The binder covered a mostly helical surface of a PWI domain-containing protein from Enterobacteriaceae, where hydrophobic side chains lie among polar and charged ones.

Target sequence: MKQTSAEEFIEIWNRQKKKEGDAIQQAAPSMIPNILGKAVVTLISQNQQLTTESLINYLEDQLQRTQGNLLESWNQTALQFLKDSASPK

Starting minibinder, 70 residues: SSPAEDTLLALGWSAAKGVFAIEEGDSEATIQGYIRRIAAYIDILEANNAPKDWRDMGKRIHRMVAKKAQ

Predicted starting complex, target first:
Amino acid sequence: MKQTSAEEFIEIWNRQKKKEGDAIQQAAPSMIPNILGKAVVTLISQNQQLTTESLINYLEDQLQRTQGNLLESWNQTALQFLKDSASPK
Amino acid sequence: SSPAEDTLLALGWSAAKGVFAIEEGDSEATIQGYIRRIAAYIDILEANNAPKDWRDMGKRIHRMVAKKAQ
């Protein structure tokens, strides 16, 4: 059985990509104020009520719209923050 | 983002925290602190001649949170 330098390159490349994804996810808690601030402004611009439930519903929709996007992890982190901070019905 | 946009986002964040505090039954002092922050951000928007729609939105948010706190 033989290994090639191509296999070593792929392993190094995959480790680097995982490290980059981890760094993006580590920054997600610092983005919570911006994500929620924008959520509030958006709900009010649409004449919707401002409640924990309406914010959760908005972020669940945003999470679906950002699947596979860098923003997915930030929306998920903000959504989890809301659920941990409140008693959604 | 512009300074006015950052101010509007901070206003929205303070409103979210105010709503959470009200719904969780936090102290009146905590809830009123968030309401005062919203008012302060409105003053900043006005002082910097932010778009009228943004200033009006801030005032609407302030009224909604204050009414919810009653």

The binder met this surface with its first and third helices. Every structure and outcome here came from computational prediction, with no experiment behind it. Each variant was made from, and compared with, the best design so far, called the incumbent.

W13L/I61F changed both helices: Trp13 had rested against target Ile32, Pro33, Leu36 and Phe81, and Ile61 against target Ile44. The variant ranked far lower and had no reliable binding pose. Lost aromatic surface at 13 or crowding at 61 could have been responsible.

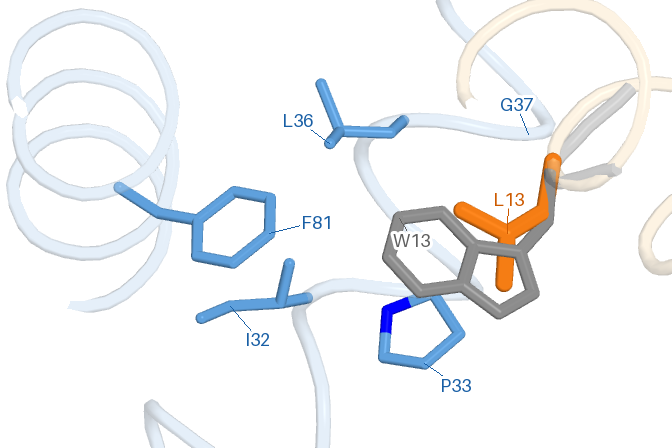
W13L overlaid on the incumbent's pose, with the old side chain gray, the new one orange, and target residues, including Ile32, Pro33, Leu36 and Phe81, blue. Here and below, any dashes link polar atoms that lie close in one sampled model; the description keeps to bonds found in a majority of the models.

In L8F/E24P, both on helix 1, Leu8 had touched target Val41, while Glu24 only grazed target Ser85, Ala86 and Ser87. This pair scored far below the incumbent and could not be placed confidently. Proline may have disrupted the helix, or phenylalanine may have fitted poorly.

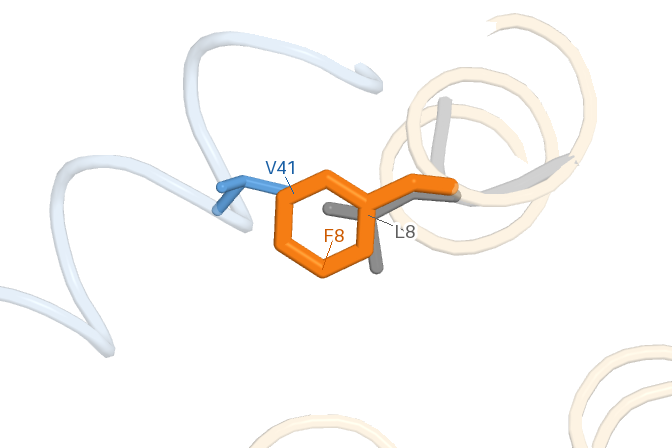
L8F overlaid beside target Val41.

W13F/E24N put a smaller ring at Trp13's hydrophobic patch and an amide in place of the loosely engaged Glu24. It ranked higher and became the incumbent. Phe13 kept target Pro33 and Leu36, Asn24 hydrogen-bonded to the backbone of target Ser85, and binder Phe20 gained contact with that serine. These additions plausibly outweighed the ring's reduced reach, although neither replacement was tested alone.

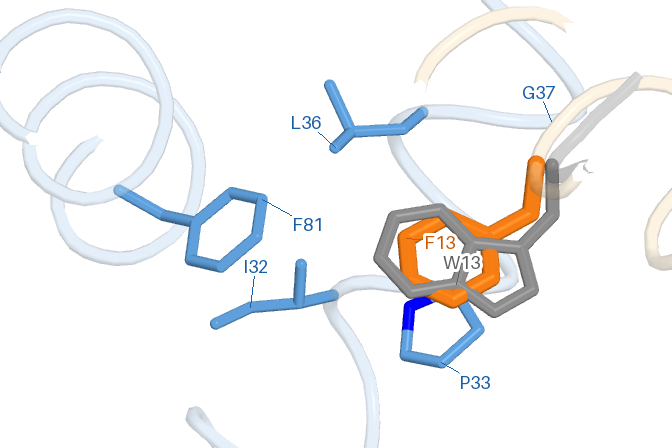
W13F among target Ile32, Pro33, Leu36 and Phe81.

Next, L9H/F13I replaced Leu9, which lay against target Asn34 and Lys38, and the ring on target Pro33 and Leu36. The pair was expected to reduce affinity sharply, and no dependable pose emerged. Branched isoleucine may have substituted badly for a flat ring, with histidine's share unknown.

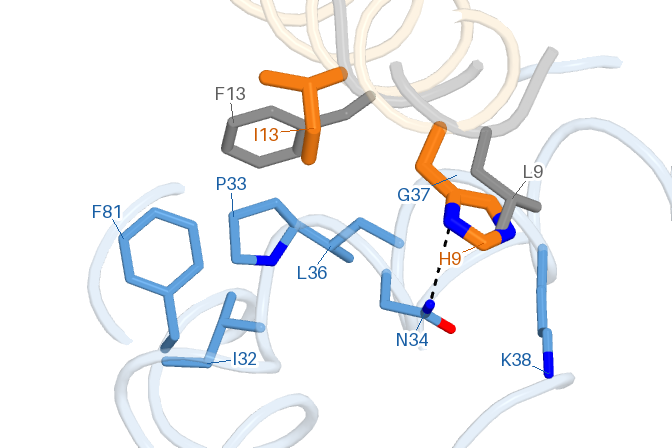
L9H/F13I with target Pro33, Asn34, Leu36 and Lys38.

G12L/R60S altered Gly12, which skimmed target Gly37 and Val40, and helix 3's Arg60, which leaned on target Ile44 and hydrogen-bonded to its backbone and to target Asn47. It ranked far lower, without a trustworthy pose. Leucine probably lacked room where the helices approached closely, and serine was likely too short to replace arginine's bonds.

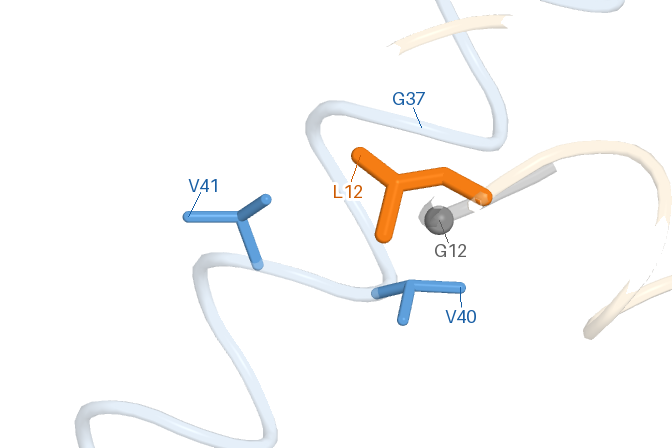
G12L facing target Gly37, Val40 and Val41.

F13W/A15W restored tryptophan where Phe13 met target Pro33 and Leu36, and enlarged Ala15, which brushed target Val40 and Leu50. It scored far below the incumbent, its placement uncertain. Since the starting design had accommodated Trp13, bulk at 15 seemed the likelier problem.

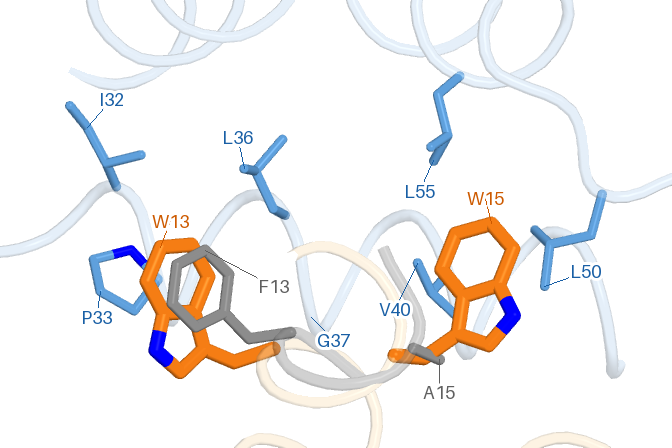
F13W/A15W with target Pro33, Leu36, Val40 and Leu50.

A16G/E23K trimmed Ala16, lightly touching target Val40 and Leu55, and reversed the charge of Glu23, which hydrogen-bonded to the backbone and side chain of target Thr52. The combination was expected to hurt greatly and gave no convincing complex. Lysine cannot accept hydrogen bonds as a carboxylate does, and glycine may also have loosened helix 1.

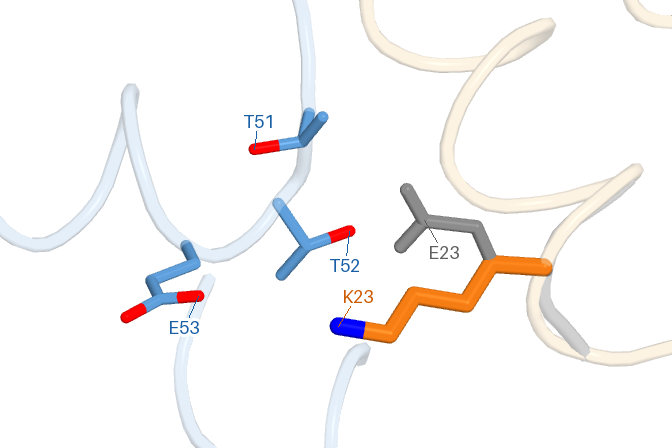
E23K overlaid near target Thr51, Thr52 and Glu53.

L9D/F20I introduced an acid where Leu9 met target Asn34 and Lys38, and shrank Phe20, which contacted target Thr52, Leu55, Leu82 and Ser85. It scored above the incumbent and took its place. Asp9 hydrogen-bonded to target Asn34 and formed a salt bridge with target Lys38 while still lying against it. Ile20 retained target Leu82 and Ser85, and binder Glu23 settled against target Thr52. Matching an acid to polar, positively charged neighbours was a plausible benefit, though isoleucine may have contributed too.

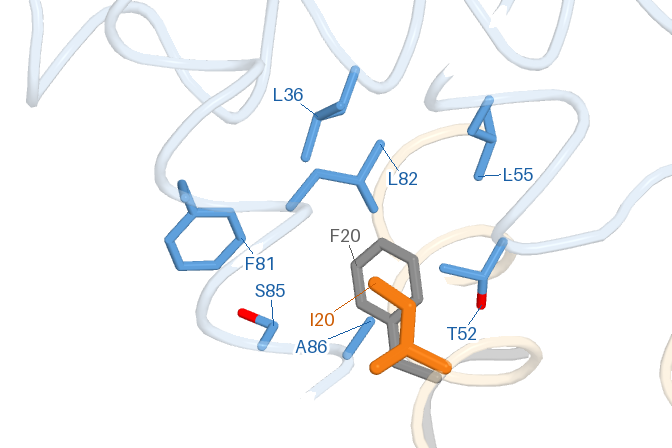
F20I among target Thr52, Leu55, Leu82 and Ser85.

A15F/D26E enlarged Ala15, at the edge of target Val40 and Leu50, and lengthened Asp26, a loop residue without a stable target contact. The variant ranked far lower. Phe15 reached target Val40, Ile44 and Leu50, but binder Glu23 lost its packing against target Thr52. The ring may have wedged the helix away, so added contacts need not mean a better fit.

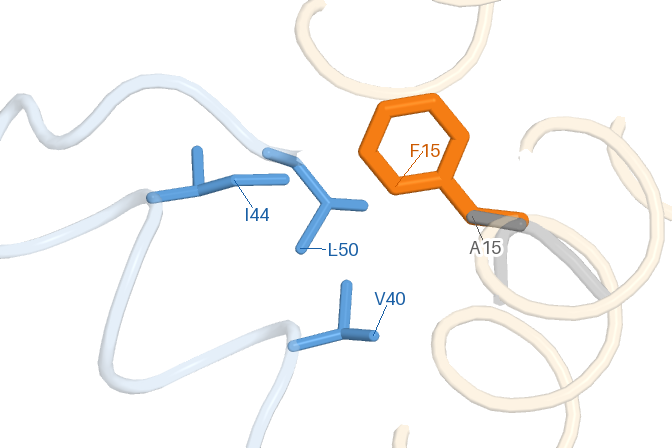
A15F beside target Val40, Ile44 and Leu50.

A10K/S14T changed two helix 1 residues that made no consistent contact with the target. It scored about level with the incumbent, which stayed. Neither new side chain engaged the target, probably explaining the tolerance, although binder Met57 picked up target Val41 and binder Ile61 picked up target Val40.

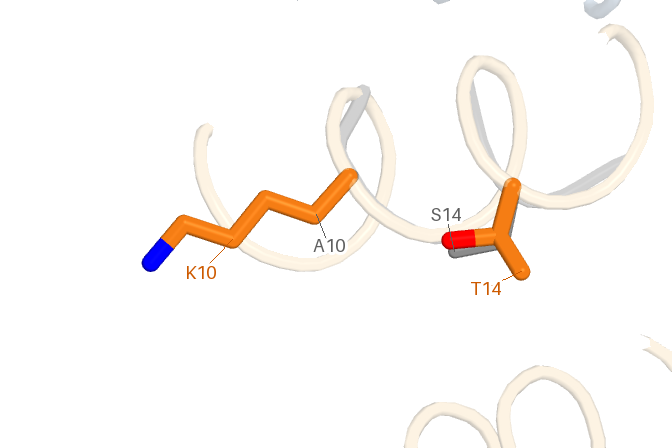
A10K/S14T, with no target residue near enough to draw.

E5K/E23L removed two acids: Glu5, with no lasting target contact, and Glu23, bonded to target Thr52. It was expected to reduce affinity greatly, and the pose was unresolved. Leucine's inability to make those hydrogen bonds was the simplest explanation, though the overall charge changed as well.

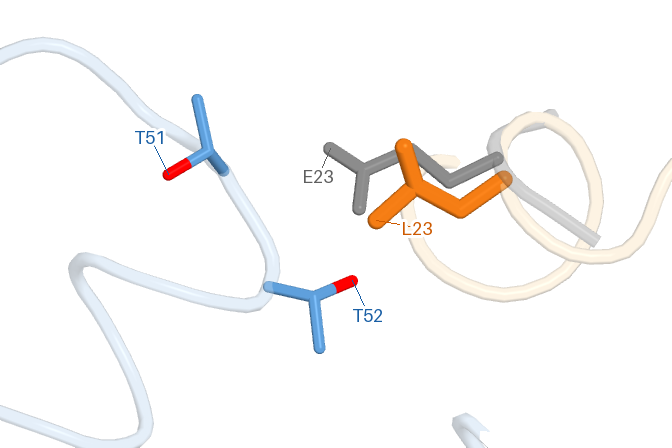
E23L overlaid near target Thr51 and Thr52.

With L8R/F13L, the residues replaced were Leu8, on target Val41, and Phe13, on target Pro33 and Leu36. The result ranked far lower. Both new side chains kept those partners, but binder Asp9 lost its packing and salt bridge with target Lys38. Arginine's nearby positive charge may have disturbed that pairing, and leucine may have covered the patch less well than a ring.

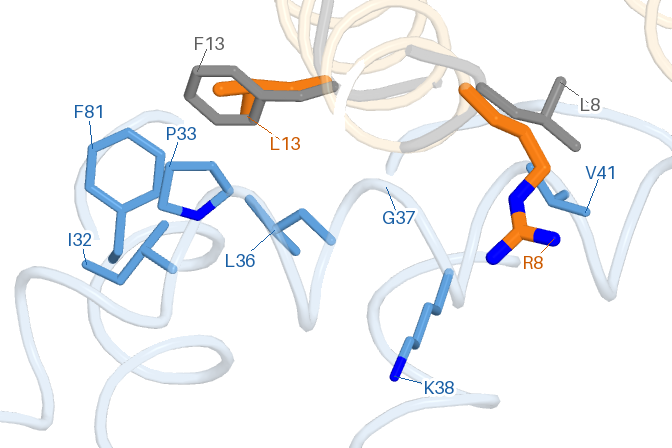
L8R/F13L with target Pro33, Leu36, Lys38 and Val41.

V19Y/M57I exchanged Val19, seated on target Leu50 and Thr51, and Met57, seated on target Ile44 and Ser45. It scored far below the incumbent. Tyr19 held only target Leu50, Ile57 scarcely reached the surface, and binder Glu23 lost its packing and backbone hydrogen bond with target Thr52. Tyrosine's bulk perhaps displaced the glutamate, while isoleucine lacked methionine's reach.

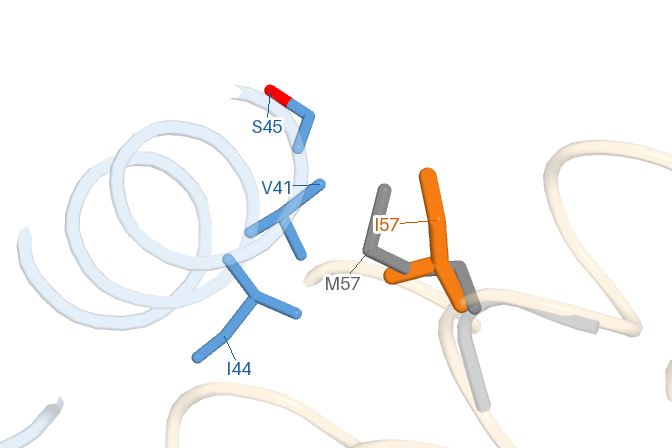
M57I opposite target Val41, Ile44 and Ser45.

L8M/E23F replaced the leucine on target Val41 and the glutamate on target Thr52. These replacements were expected to hurt badly, and no credible pose was found. Methionine was the conservative change, so suspicion fell mainly on losing the carboxylate.

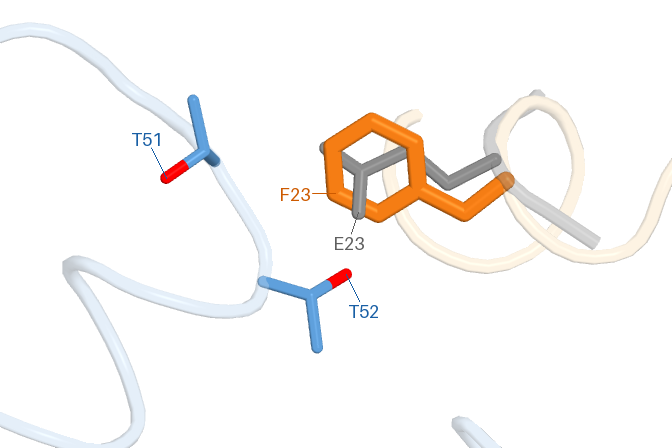
E23F overlaid beside target Thr51 and Thr52.

E23Y/M57Y placed tyrosines where Glu23 bonded to target Thr52 and Met57 touched target Ile44 and Ser45. It ranked far lower and lacked a well-defined pose. Tyrosine's hydroxyl probably could not reproduce the carboxylate's geometry, and a rigid ring at 57 may have added crowding.

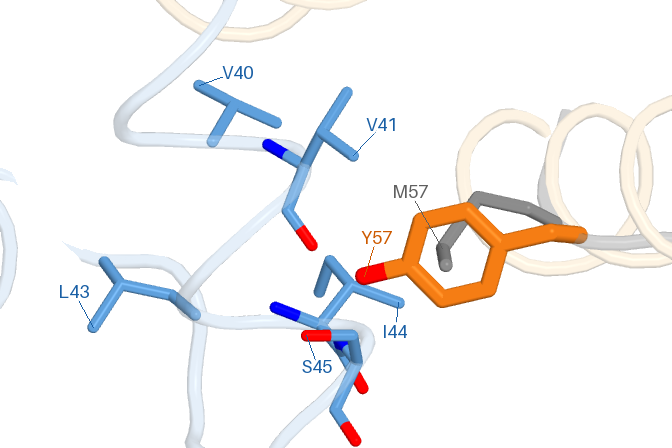
M57Y overlaid near target Val41, Ile44 and Ser45.

V19T/M57L revisited Val19, on target Leu50 and Thr51, and Met57, on target Ile44 and Ser45. It ranked about the same and was not carried forward. Both replacements preserved those contacts, and binder Asn24 gained one with target Ser87. Keeping roughly the original sizes apparently sufficed.

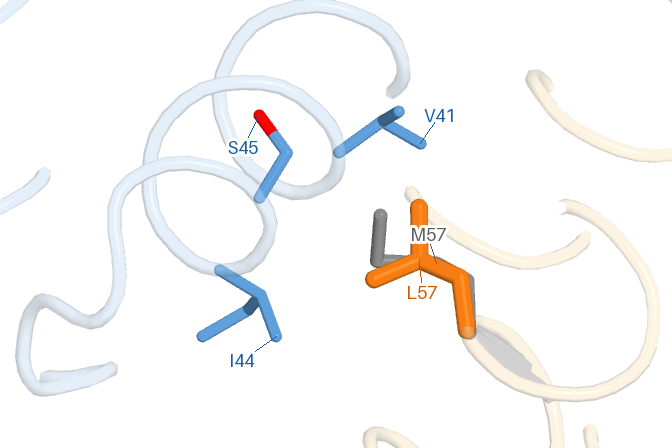
M57L with target Val41, Ile44 and Ser45.

E23Y/D26Y replaced Glu23, the partner of target Thr52, along with the unengaged loop residue Asp26. It scored far below the incumbent. Tyr23 lay against target Ala86 instead, and Tyr26 found no steady partner. Binder Met57 gained target Val41 and binder Lys68 hydrogen-bonded to the backbone of target Leu50, but these seemingly could not offset the missing glutamate bonds.

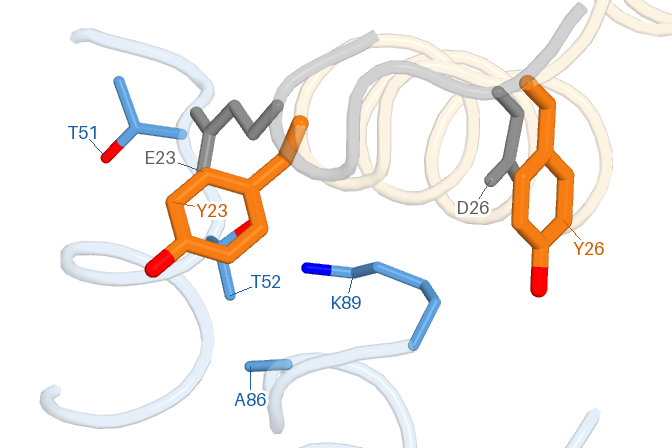
E23Y/D26Y with target Thr51, Thr52, Ala86 and Lys89.

G12D/I20M changed Gly12, just touching target Gly37 and Val40, and Ile20, resting on target Leu82 and Ser85. It was expected to reduce affinity steeply and could not be positioned with confidence. Forcing a charge into a tight, nonpolar gap seemed the likelier cause, although methionine's effect was not separated.

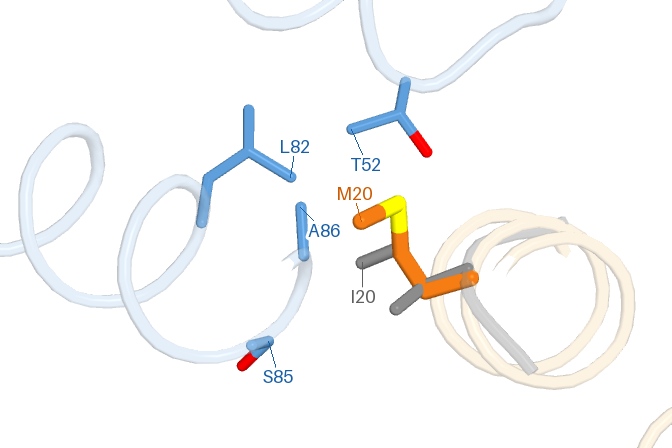
I20M overlaid among target Thr52, Leu82, Ser85 and Ala86.

The best design overall carried L9D/W13F/F20I/E24N. It ranked far higher than the start, and its interface was predicted with confidence.

Final sequence: SSPAEDTLDALGFSAAKGVIAIENGDSEATIQGYIRRIAAYIDILEANNAPKDWRDMGKRIHRMVAKKAQ

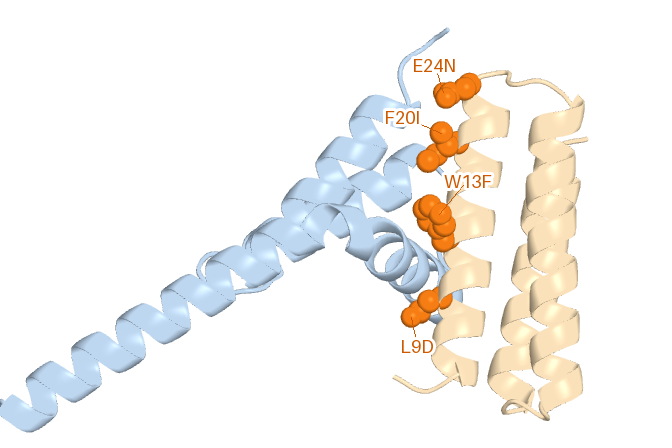
The final complex, with the target pale blue, the binder pale orange, and side chains that differ from the start as orange spheres.

Because replacements came in pairs, preferences at single positions remain inferences. Along helix 1, the predictions favored hydrophobic side chains of fitting size: Leu8 on target Val41, an aromatic Phe13 on target Pro33 and Leu36, a compact Val19 on target Leu50 and Thr51 (threonine was tolerated), and Ile20 on target Leu82 and Ser85. Polar partners flanked them, with Asp9 facing target Asn34 and Lys38, Glu23 bonding to target Thr52, and Asn24 reaching the backbone of target Ser85. On helix 3, they favored surrounding target Ile44 with methionine or leucine at 57, Ile61, Met64 and Arg60, which also bonded to target Asn47. They disfavored variants that enlarged Gly12, put aromatic bulk at 15, 19 or 57, removed the ring at 13, or gave up the carboxylate of Glu23.